Antibody variants against a Flammeovirga UPF0033 domain protein

A lysine on one of the target's helices sits at the center of this site, surrounded by side chains from both antibody chains. The target is a UPF0033 domain-containing protein from Flammeovirga, and the binder is an antibody Fv.

Target sequence: MESPELKKLDCSSLNCPMPIVKIAKAIKTMEIGEQVEVVATDPAFKADVEAWIRKTGHKMISFVEEGKSKTTVIEKTK

Starting design: VH: QVQLVQSGAEVKKPGSSVKVSCKASGYSISMGYIEWVRQAPGQGLEWMGIILPVVGETDYNQRFKGRVTITADESTSTAYMELSSLRSEDTAVYYCARYDIKSYLGLDLWGQGTLVTVSS VL: DIVMTQTPLSLSVTPGQPASISCRSSQSLLASDGRTYLHWYLQKPGQSPQLLIYEVSNRFSGVPDRFSGSGSGTDFTLKISRVEAEDVGVYYCMQDTQIPVTFGQGTKLEIK

In silico complex, binder last:
């Protein structure tokens, strides 16, 4: 069984703190257990999102880097 | 040059509320988190909660849930912590501290502290 | 909540002698990103806390090299190789791996 359609956010070309702002706003509209895939290019993105995950308690499912592109999947837990 | 400047000491009666301000100088609070920590006289440090000012997103220590409200005003680069239904055991020095999103060094900048005294 | 336990709670040291403070957590502080968010703070008399060591072993800017941190998992140590008069105050460990952020009880360091 495939999961419900994965929400996607394109944060390419955005700089700190704007990728985190978009993620936080998207999470507010989601149900607990839903996931969002986020793509960003800011060198600071991984550290920013890891800090945000620690500070909020949401779950990072995956983080993949390919060149400048950084893709993470985040699950809402509360 | 970079500093957090807090509002002055307050004396409060039980059952009232207090609102402490924390103004960032030399940097913008939009560039990280502001966290609040208190210290009762002669005691250790107790974390109260956190705000990400750029979004207004907050989280609180469950010990204070329902009594603490943390807010921020980006235009004045100021964070606020309000504690309601004050009790004598809320007498403490209240600190704001910065978690810088760019550095990730822990709480690397602290305000000077605000003494709140709750007495009958 | 992660409980942070410091030992000793009080320490009286002759100037020039070493000091060692233990901090233990009720569960591992190793985060999913492979980093350990254990920090040490010094609160000098009448002052706000100040950051000494971040992420177990990294000295914050301006902190003398006589301060060092070590440990992993649940067991951490702050060492001062030669205590000086300006080192007096209360030392706190703090975990930032998960909310709520929690501190050790503090270790008061005094000069004999």

Residues are numbered sequentially along each chain, not by an antibody convention. All structures and binding effects here are computed and scored by a model, not measured. Each mutant is made from the best design so far and compared with it.

What does heavy-chain V54I + I101F do to the starting design? Predicted affinity rises, and both edits are carried forward. In CDR-H2, Ile54 rests against target Val21 just as the valine did. In CDR-H3, Ile101 lay against target Asp48, whereas Phe101 meets target Pro17, and heavy-chain Tyr104 loses a hydrogen bond to the Asp48 backbone. Aromatic rings often stack well on proline, which may explain the gain, but neither edit can be credited alone.

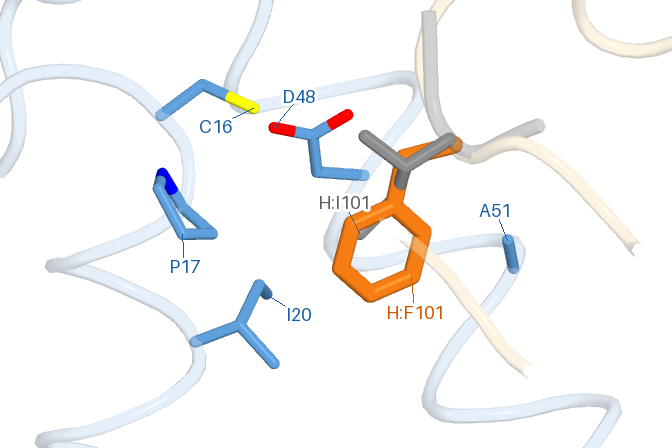
Heavy-chain I101F, with the old side chain in gray, the new one in orange, and target Cys16, Pro17, Ile20, Asp48 and Ala51 in blue. Dashes in these pictures mark polar contacts in a single prediction; only those that persist from model to model count as bonds in the text.

How does light-chain D96Q fare? It is predicted to be very harmful, so Asp96 stays. This CDR-L3 aspartate forms salt bridges with target Arg54 and Lys55, and its backbone hydrogen-bonds to Arg54. With glutamine, the model cannot place the antibody reliably. The likely cause is the loss of a negative charge that serves both basic residues at once.

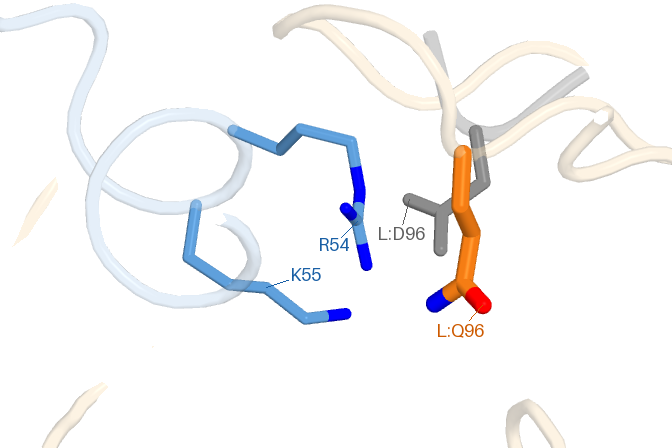
Light-chain D96Q with target Arg54 and Lys55.

What happens with light-chain R35M? Predicted affinity falls, and the edit is dropped. Arg35 in CDR-L1 makes a salt bridge with target Glu50, while methionine finds no lasting contact. A long side chain apparently needs a positive charge to be useful beside this glutamate.

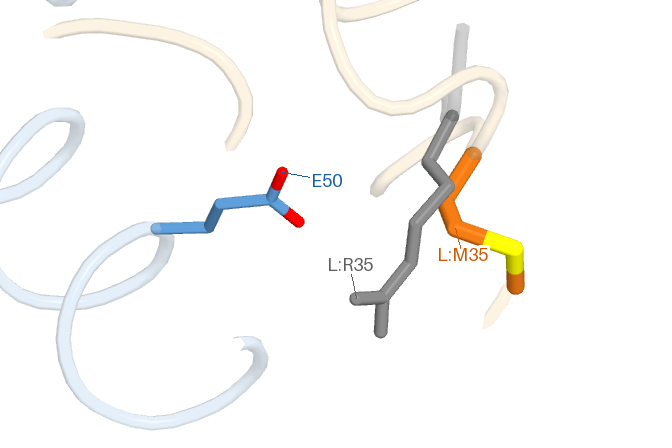
Light-chain R35M with target Glu50.

What is the effect of heavy-chain Y33F? It is predicted to be harmless but brings no gain, so Tyr33 remains. The CDR-H1 tyrosine lies against target Lys55, and phenylalanine keeps that contact while adding target Trp52. Heavy-chain Val55 and Tyr99 also pick up target Lys25 and Ala51, respectively. The hydroxyl seems dispensable, and the extra contacts do not translate into a better score.

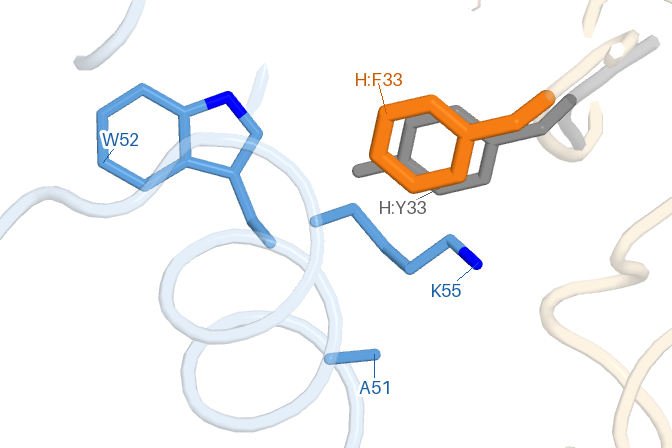
Heavy-chain Y33F with target Ala51, Trp52 and Lys55.

How does heavy-chain F101L compare? This mutant is inferior by the score, and Phe101 is kept. Where the ring sat against target Pro17, leucine only grazes Cys16, Pro17 and Asp48. A new contact between heavy-chain Tyr99 and target Ala51 does not make up the difference. A broad, flat ring probably covers this patch better than a smaller, branched side chain.

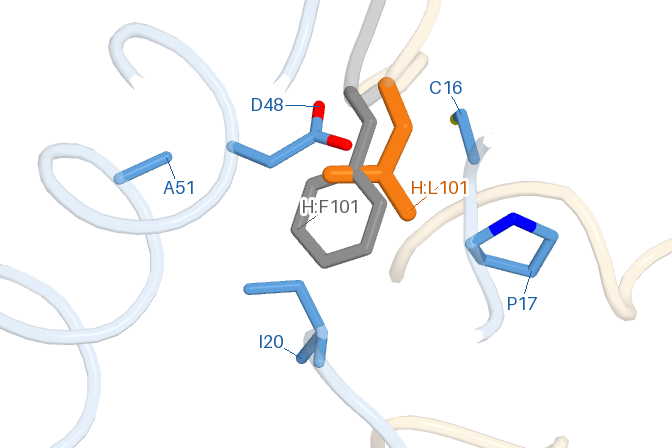
Heavy-chain F101L among target Cys16, Pro17, Ile20, Asp48 and Ala51.

What about heavy-chain F101Y + light-chain Y37A? Predicted affinity falls sharply, and neither edit is kept. Beforehand, Phe101 touches target Pro17, and Tyr37 in CDR-L1 lies along target Arg54. Afterward, the modelled complex is too uncertain to read. Alanine may leave Arg54 unsupported, or the added hydroxyl at position 101 may fit poorly, and this mutant cannot separate the two.

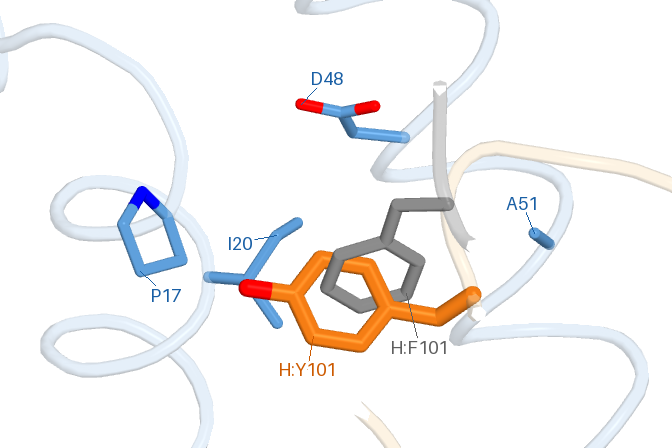
Heavy-chain F101Y with target Pro17, Ile20, Asp48 and Ala51.

What does heavy-chain Y104R change? It is predicted to be helpful and becomes part of the best design so far. Tyr104 in CDR-H3 leans on target Ala47, and arginine preserves that contact while adding a salt bridge to target Asp48. Elsewhere, heavy-chain Tyr99 gains target Ala51 but loses its hydrogen bond to target Arg54, and light-chain Ile99 reaches target Thr56. A positive charge plausibly suits this acidic stretch of the helix.

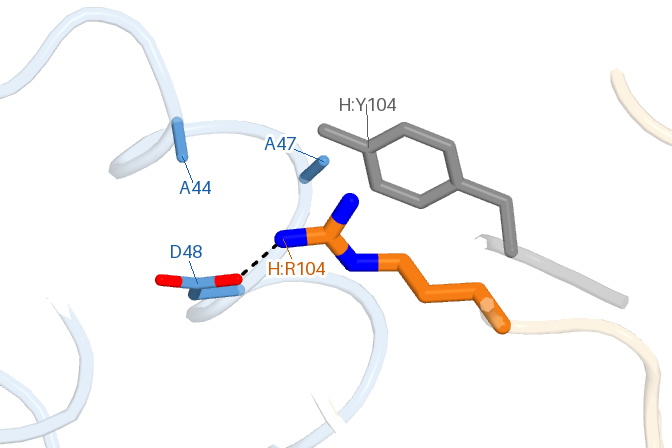
Heavy-chain Y104R with target Ala44, Ala47 and Asp48.

And heavy-chain R104M, at the same position? Predicted affinity falls, so arginine stays. Methionine touches target Ala47, Asp48 and Ala51, and heavy-chain Tyr99 recovers its hydrogen bond to target Arg54, but the salt bridge to Asp48 is gone. With both tyrosine and methionine trailing arginine, charge appears to matter more here than neutral packing.

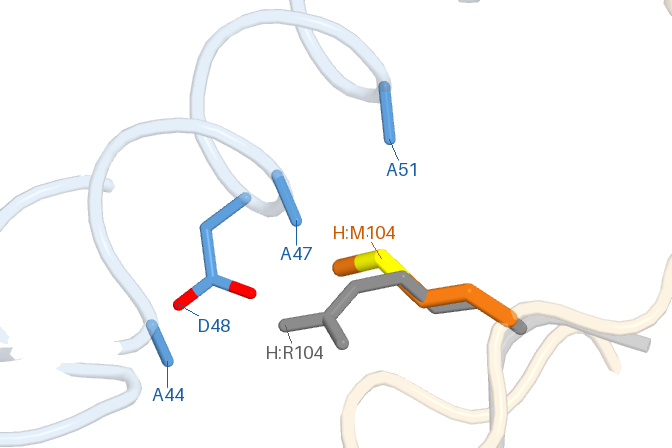
Heavy-chain R104M with target Ala44, Ala47, Asp48 and Ala51.

How does heavy-chain I50D turn out? It is far inferior by the score and is discarded. Ile50 in CDR-H2 presses against target Lys55. Aspartate forms a salt bridge with that lysine, but light-chain Asp96 loses its own. Farther off, heavy-chain Met31 gains target Pro17, and heavy-chain Phe101 trades target Cys16 for Ile20. Lys55 already has acidic partners in Asp96 and heavy-chain Glu35, so another probably competes with them and crowds negative charge into a spot better filled by hydrocarbon.

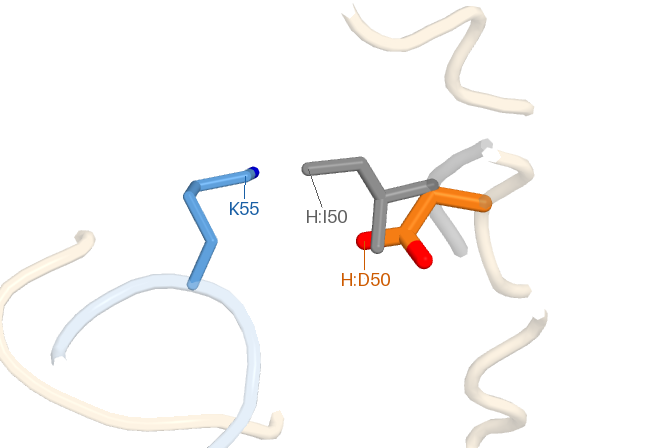
Heavy-chain I50D with target Lys55.

What follows from heavy-chain L52D? The edit is predicted to be very harmful, and Leu52 remains. This CDR-H2 leucine only brushes target Ile20 and Trp52, yet the aspartate mutant has no dependable modelled arrangement on the target. Even a light contact can shield a side chain from water, so a charge beside these nonpolar residues is probably costly.

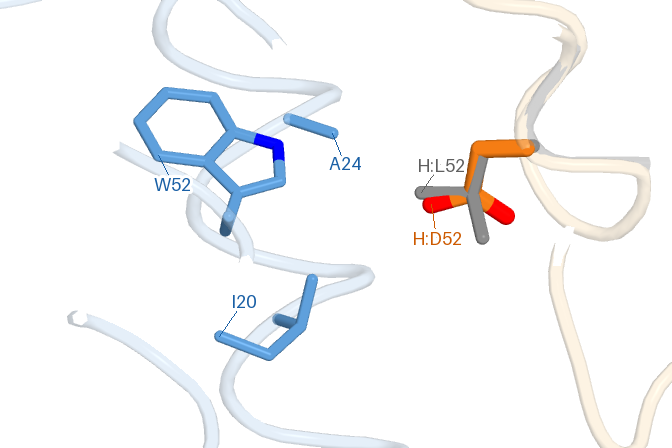
Heavy-chain L52D, laid onto the earlier design's pose, with target Ile20, Ala24 and Trp52.

Where does heavy-chain V55P land? It is superior by the score and is carried forward. Val55 in CDR-H2 touches target Val21 and Ala24, and its backbone hydrogen-bonds to target Lys28. Proline sits against Ala24 and Lys25 and gives up that hydrogen bond. Its ring may fit the helix surface better or steady the antibody loop, though the contacts alone do not settle the reason.

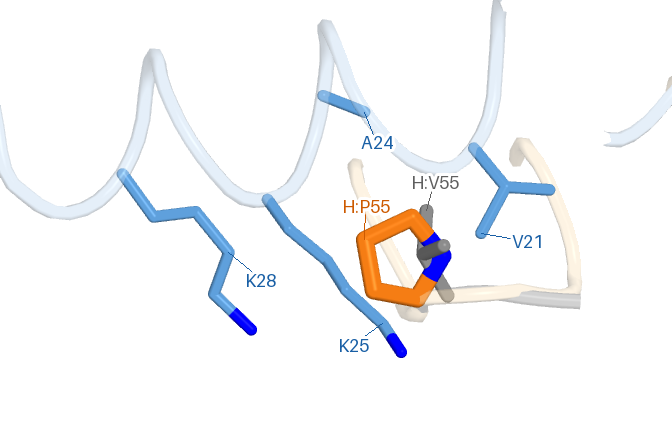
Heavy-chain V55P with target Val21, Ala24, Lys25 and Lys28.

What does heavy-chain S30H do? Predicted affinity is essentially unchanged, and Ser30 is retained. Serine and histidine alike only skim target Pro17. This CDR-H1 position seems to lie at the rim of the interface, where the larger side chain finds little to engage.

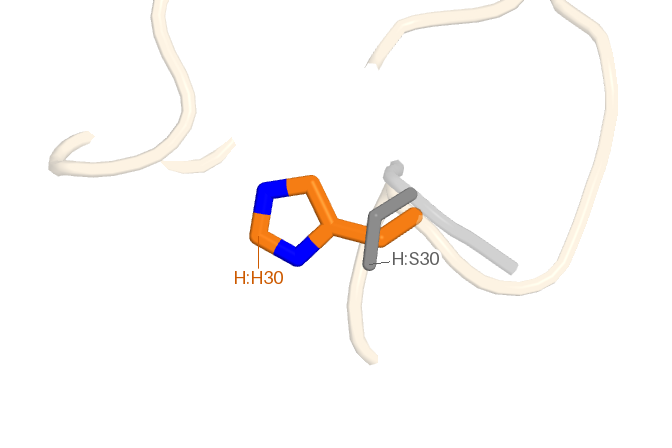
Heavy-chain S30H, with no target residue near enough to be drawn.

How does light-chain I99L compare? It is predicted to be harmful, so Ile99 stays. Both side chains rest on target Lys55 and Thr56 from CDR-L3, and the contacts therefore do not explain the loss. Isoleucine branches closer to the backbone, which might give a better local fit.

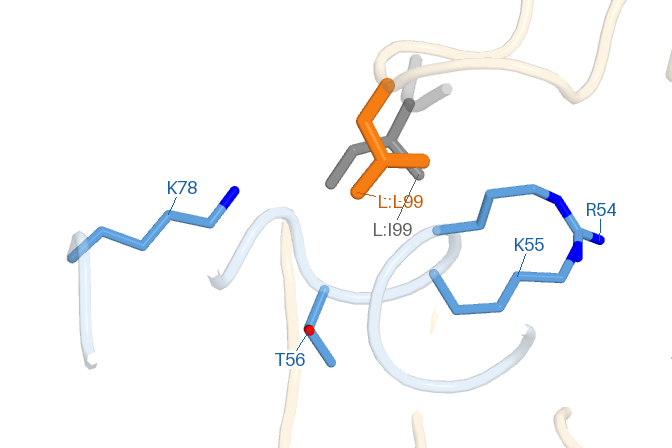
Light-chain I99L with target Arg54, Lys55, Thr56 and Lys78.

What happens with heavy-chain Y33H? Predicted affinity falls steeply, and the edit is left behind. Tyr33 flanks target Lys55, but with histidine the model finds no trustworthy placement for the antibody. Since phenylalanine is tolerated here, the likely requirement is a large, mostly nonpolar ring along the lysine, which the smaller and more polar histidine does not supply.

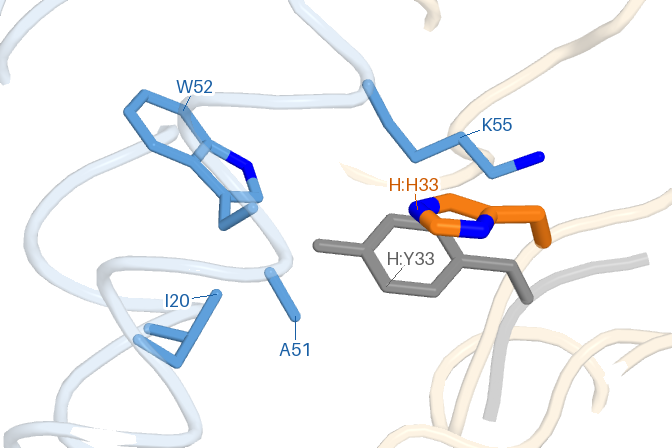
Heavy-chain Y33H with target Ile20, Ala51, Trp52 and Lys55.

What is the effect of heavy-chain D100P? Predicted affinity rises, making this mutant the best design so far. Neither aspartate nor proline holds a contact with the target from this CDR-H3 position, so the effect looks indirect. Heavy-chain Met31 gains target Cys16, and heavy-chain Leu52 and Phe101 both settle onto target Ile20. Meanwhile, heavy-chain Arg104 loses its salt bridge to target Asp48, and light-chain Ile99 leaves target Thr56. Proline may hold the loop in a shape that seats its neighbors on the nonpolar patch, though removing the charge could also contribute.

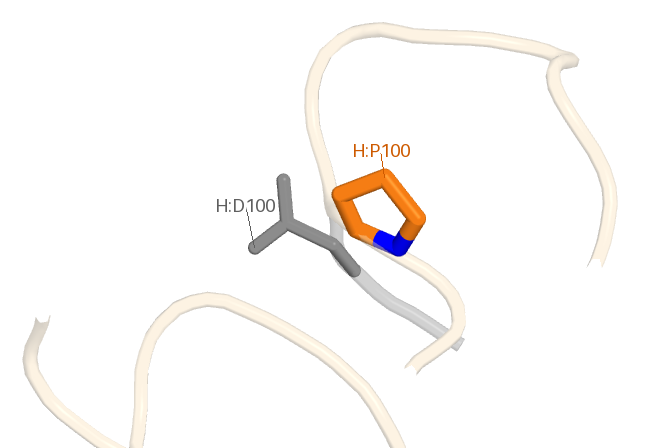
Heavy-chain D100P, with no target residue close enough to appear.

How does heavy-chain Y99W fare? It is inferior by the score, and Tyr99 is kept. In CDR-H3, both rings lie against target Ala51 and Lys55, but only tyrosine hydrogen-bonds to target Arg54. The mutant also loses the salt bridge from heavy-chain Asp59 to target Lys78, although heavy-chain Arg104 no longer sits near the like charge of Arg54. The lost polar contacts, perhaps together with the greater bulk, seem to outweigh that relief.

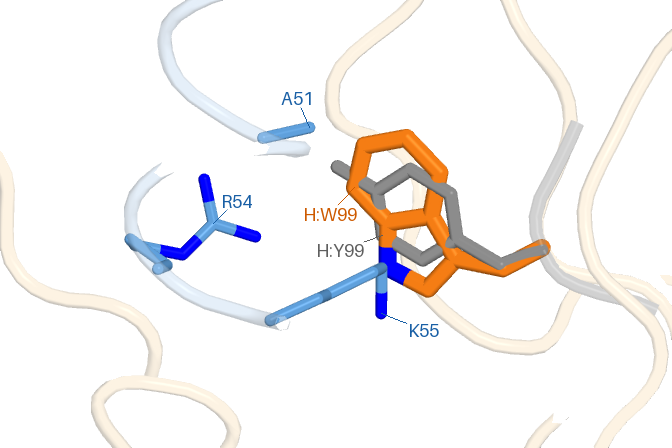
Heavy-chain Y99W with target Ala51, Arg54 and Lys55.

Which design is best overall? It is the one carrying heavy-chain V54I + V55P + D100P + I101F + Y104R, with the light chain unchanged. It is far superior to the start by the score, and its interface is predicted with confidence.

Final design: VH: QVQLVQSGAEVKKPGSSVKVSCKASGYSISMGYIEWVRQAPGQGLEWMGIILPIPGETDYNQRFKGRVTITADESTSTAYMELSSLRSEDTAVYYCARYPFKSRLGLDLWGQGTLVTVSS VL: DIVMTQTPLSLSVTPGQPASISCRSSQSLLASDGRTYLHWYLQKPGQSPQLLIYEVSNRFSGVPDRFSGSGSGTDFTLKISRVEAEDVGVYYCMQDTQIPVTFGQGTKLEIK

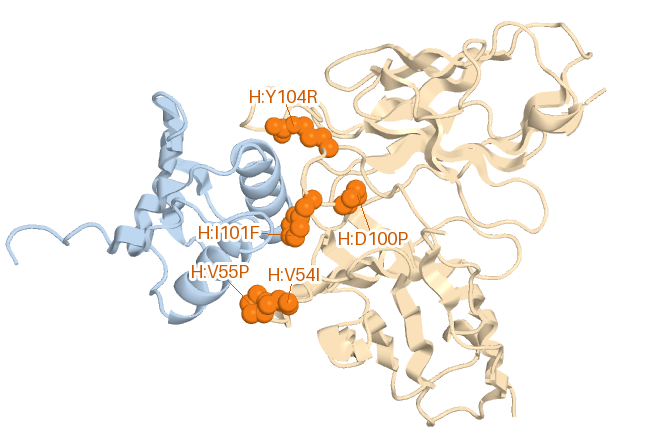
The whole final complex, with the target in pale blue, the binder in pale orange, and the side chains that differ from the start as orange spheres.

What, then, does this target want from a binder? Around target Arg54 and Lys55, the predictions favor well-placed acids within a wall of aromatic and aliphatic side chains. Light-chain Asp96 supplies negative charge, heavy-chain position 33 takes tyrosine or phenylalanine, and heavy-chain Tyr99 combines packing with a hydrogen bond. Isoleucine is favored at heavy-chain 50 and light-chain 99. Heavy-chain Glu35 and light-chain Tyr37 complete this enclosure in the model, and heavy-chain Glu57 and Asp59 engage target Trp52 and Lys78, though no mutant isolates their contributions.

On the target's nonpolar patch of Cys16, Pro17, Ile20, Val21 and Ala24, the predictions favor heavy-chain Phe101, Leu52 and Pro55, with Met31 and Ile54 alongside and Pro100 probably shaping CDR-H3. Near target Asp48 and Glu50, they favor arginine at heavy-chain 104 and light-chain 35.

The predictions argue against neutralizing those arginines or light-chain Asp96, and against putting an acid at heavy-chain 50 or 52, even where it can form a salt bridge. They also disfavor some seemingly mild swaps: histidine at heavy-chain 33, tryptophan at heavy-chain 99, and leucine at heavy-chain 101 or light-chain 99.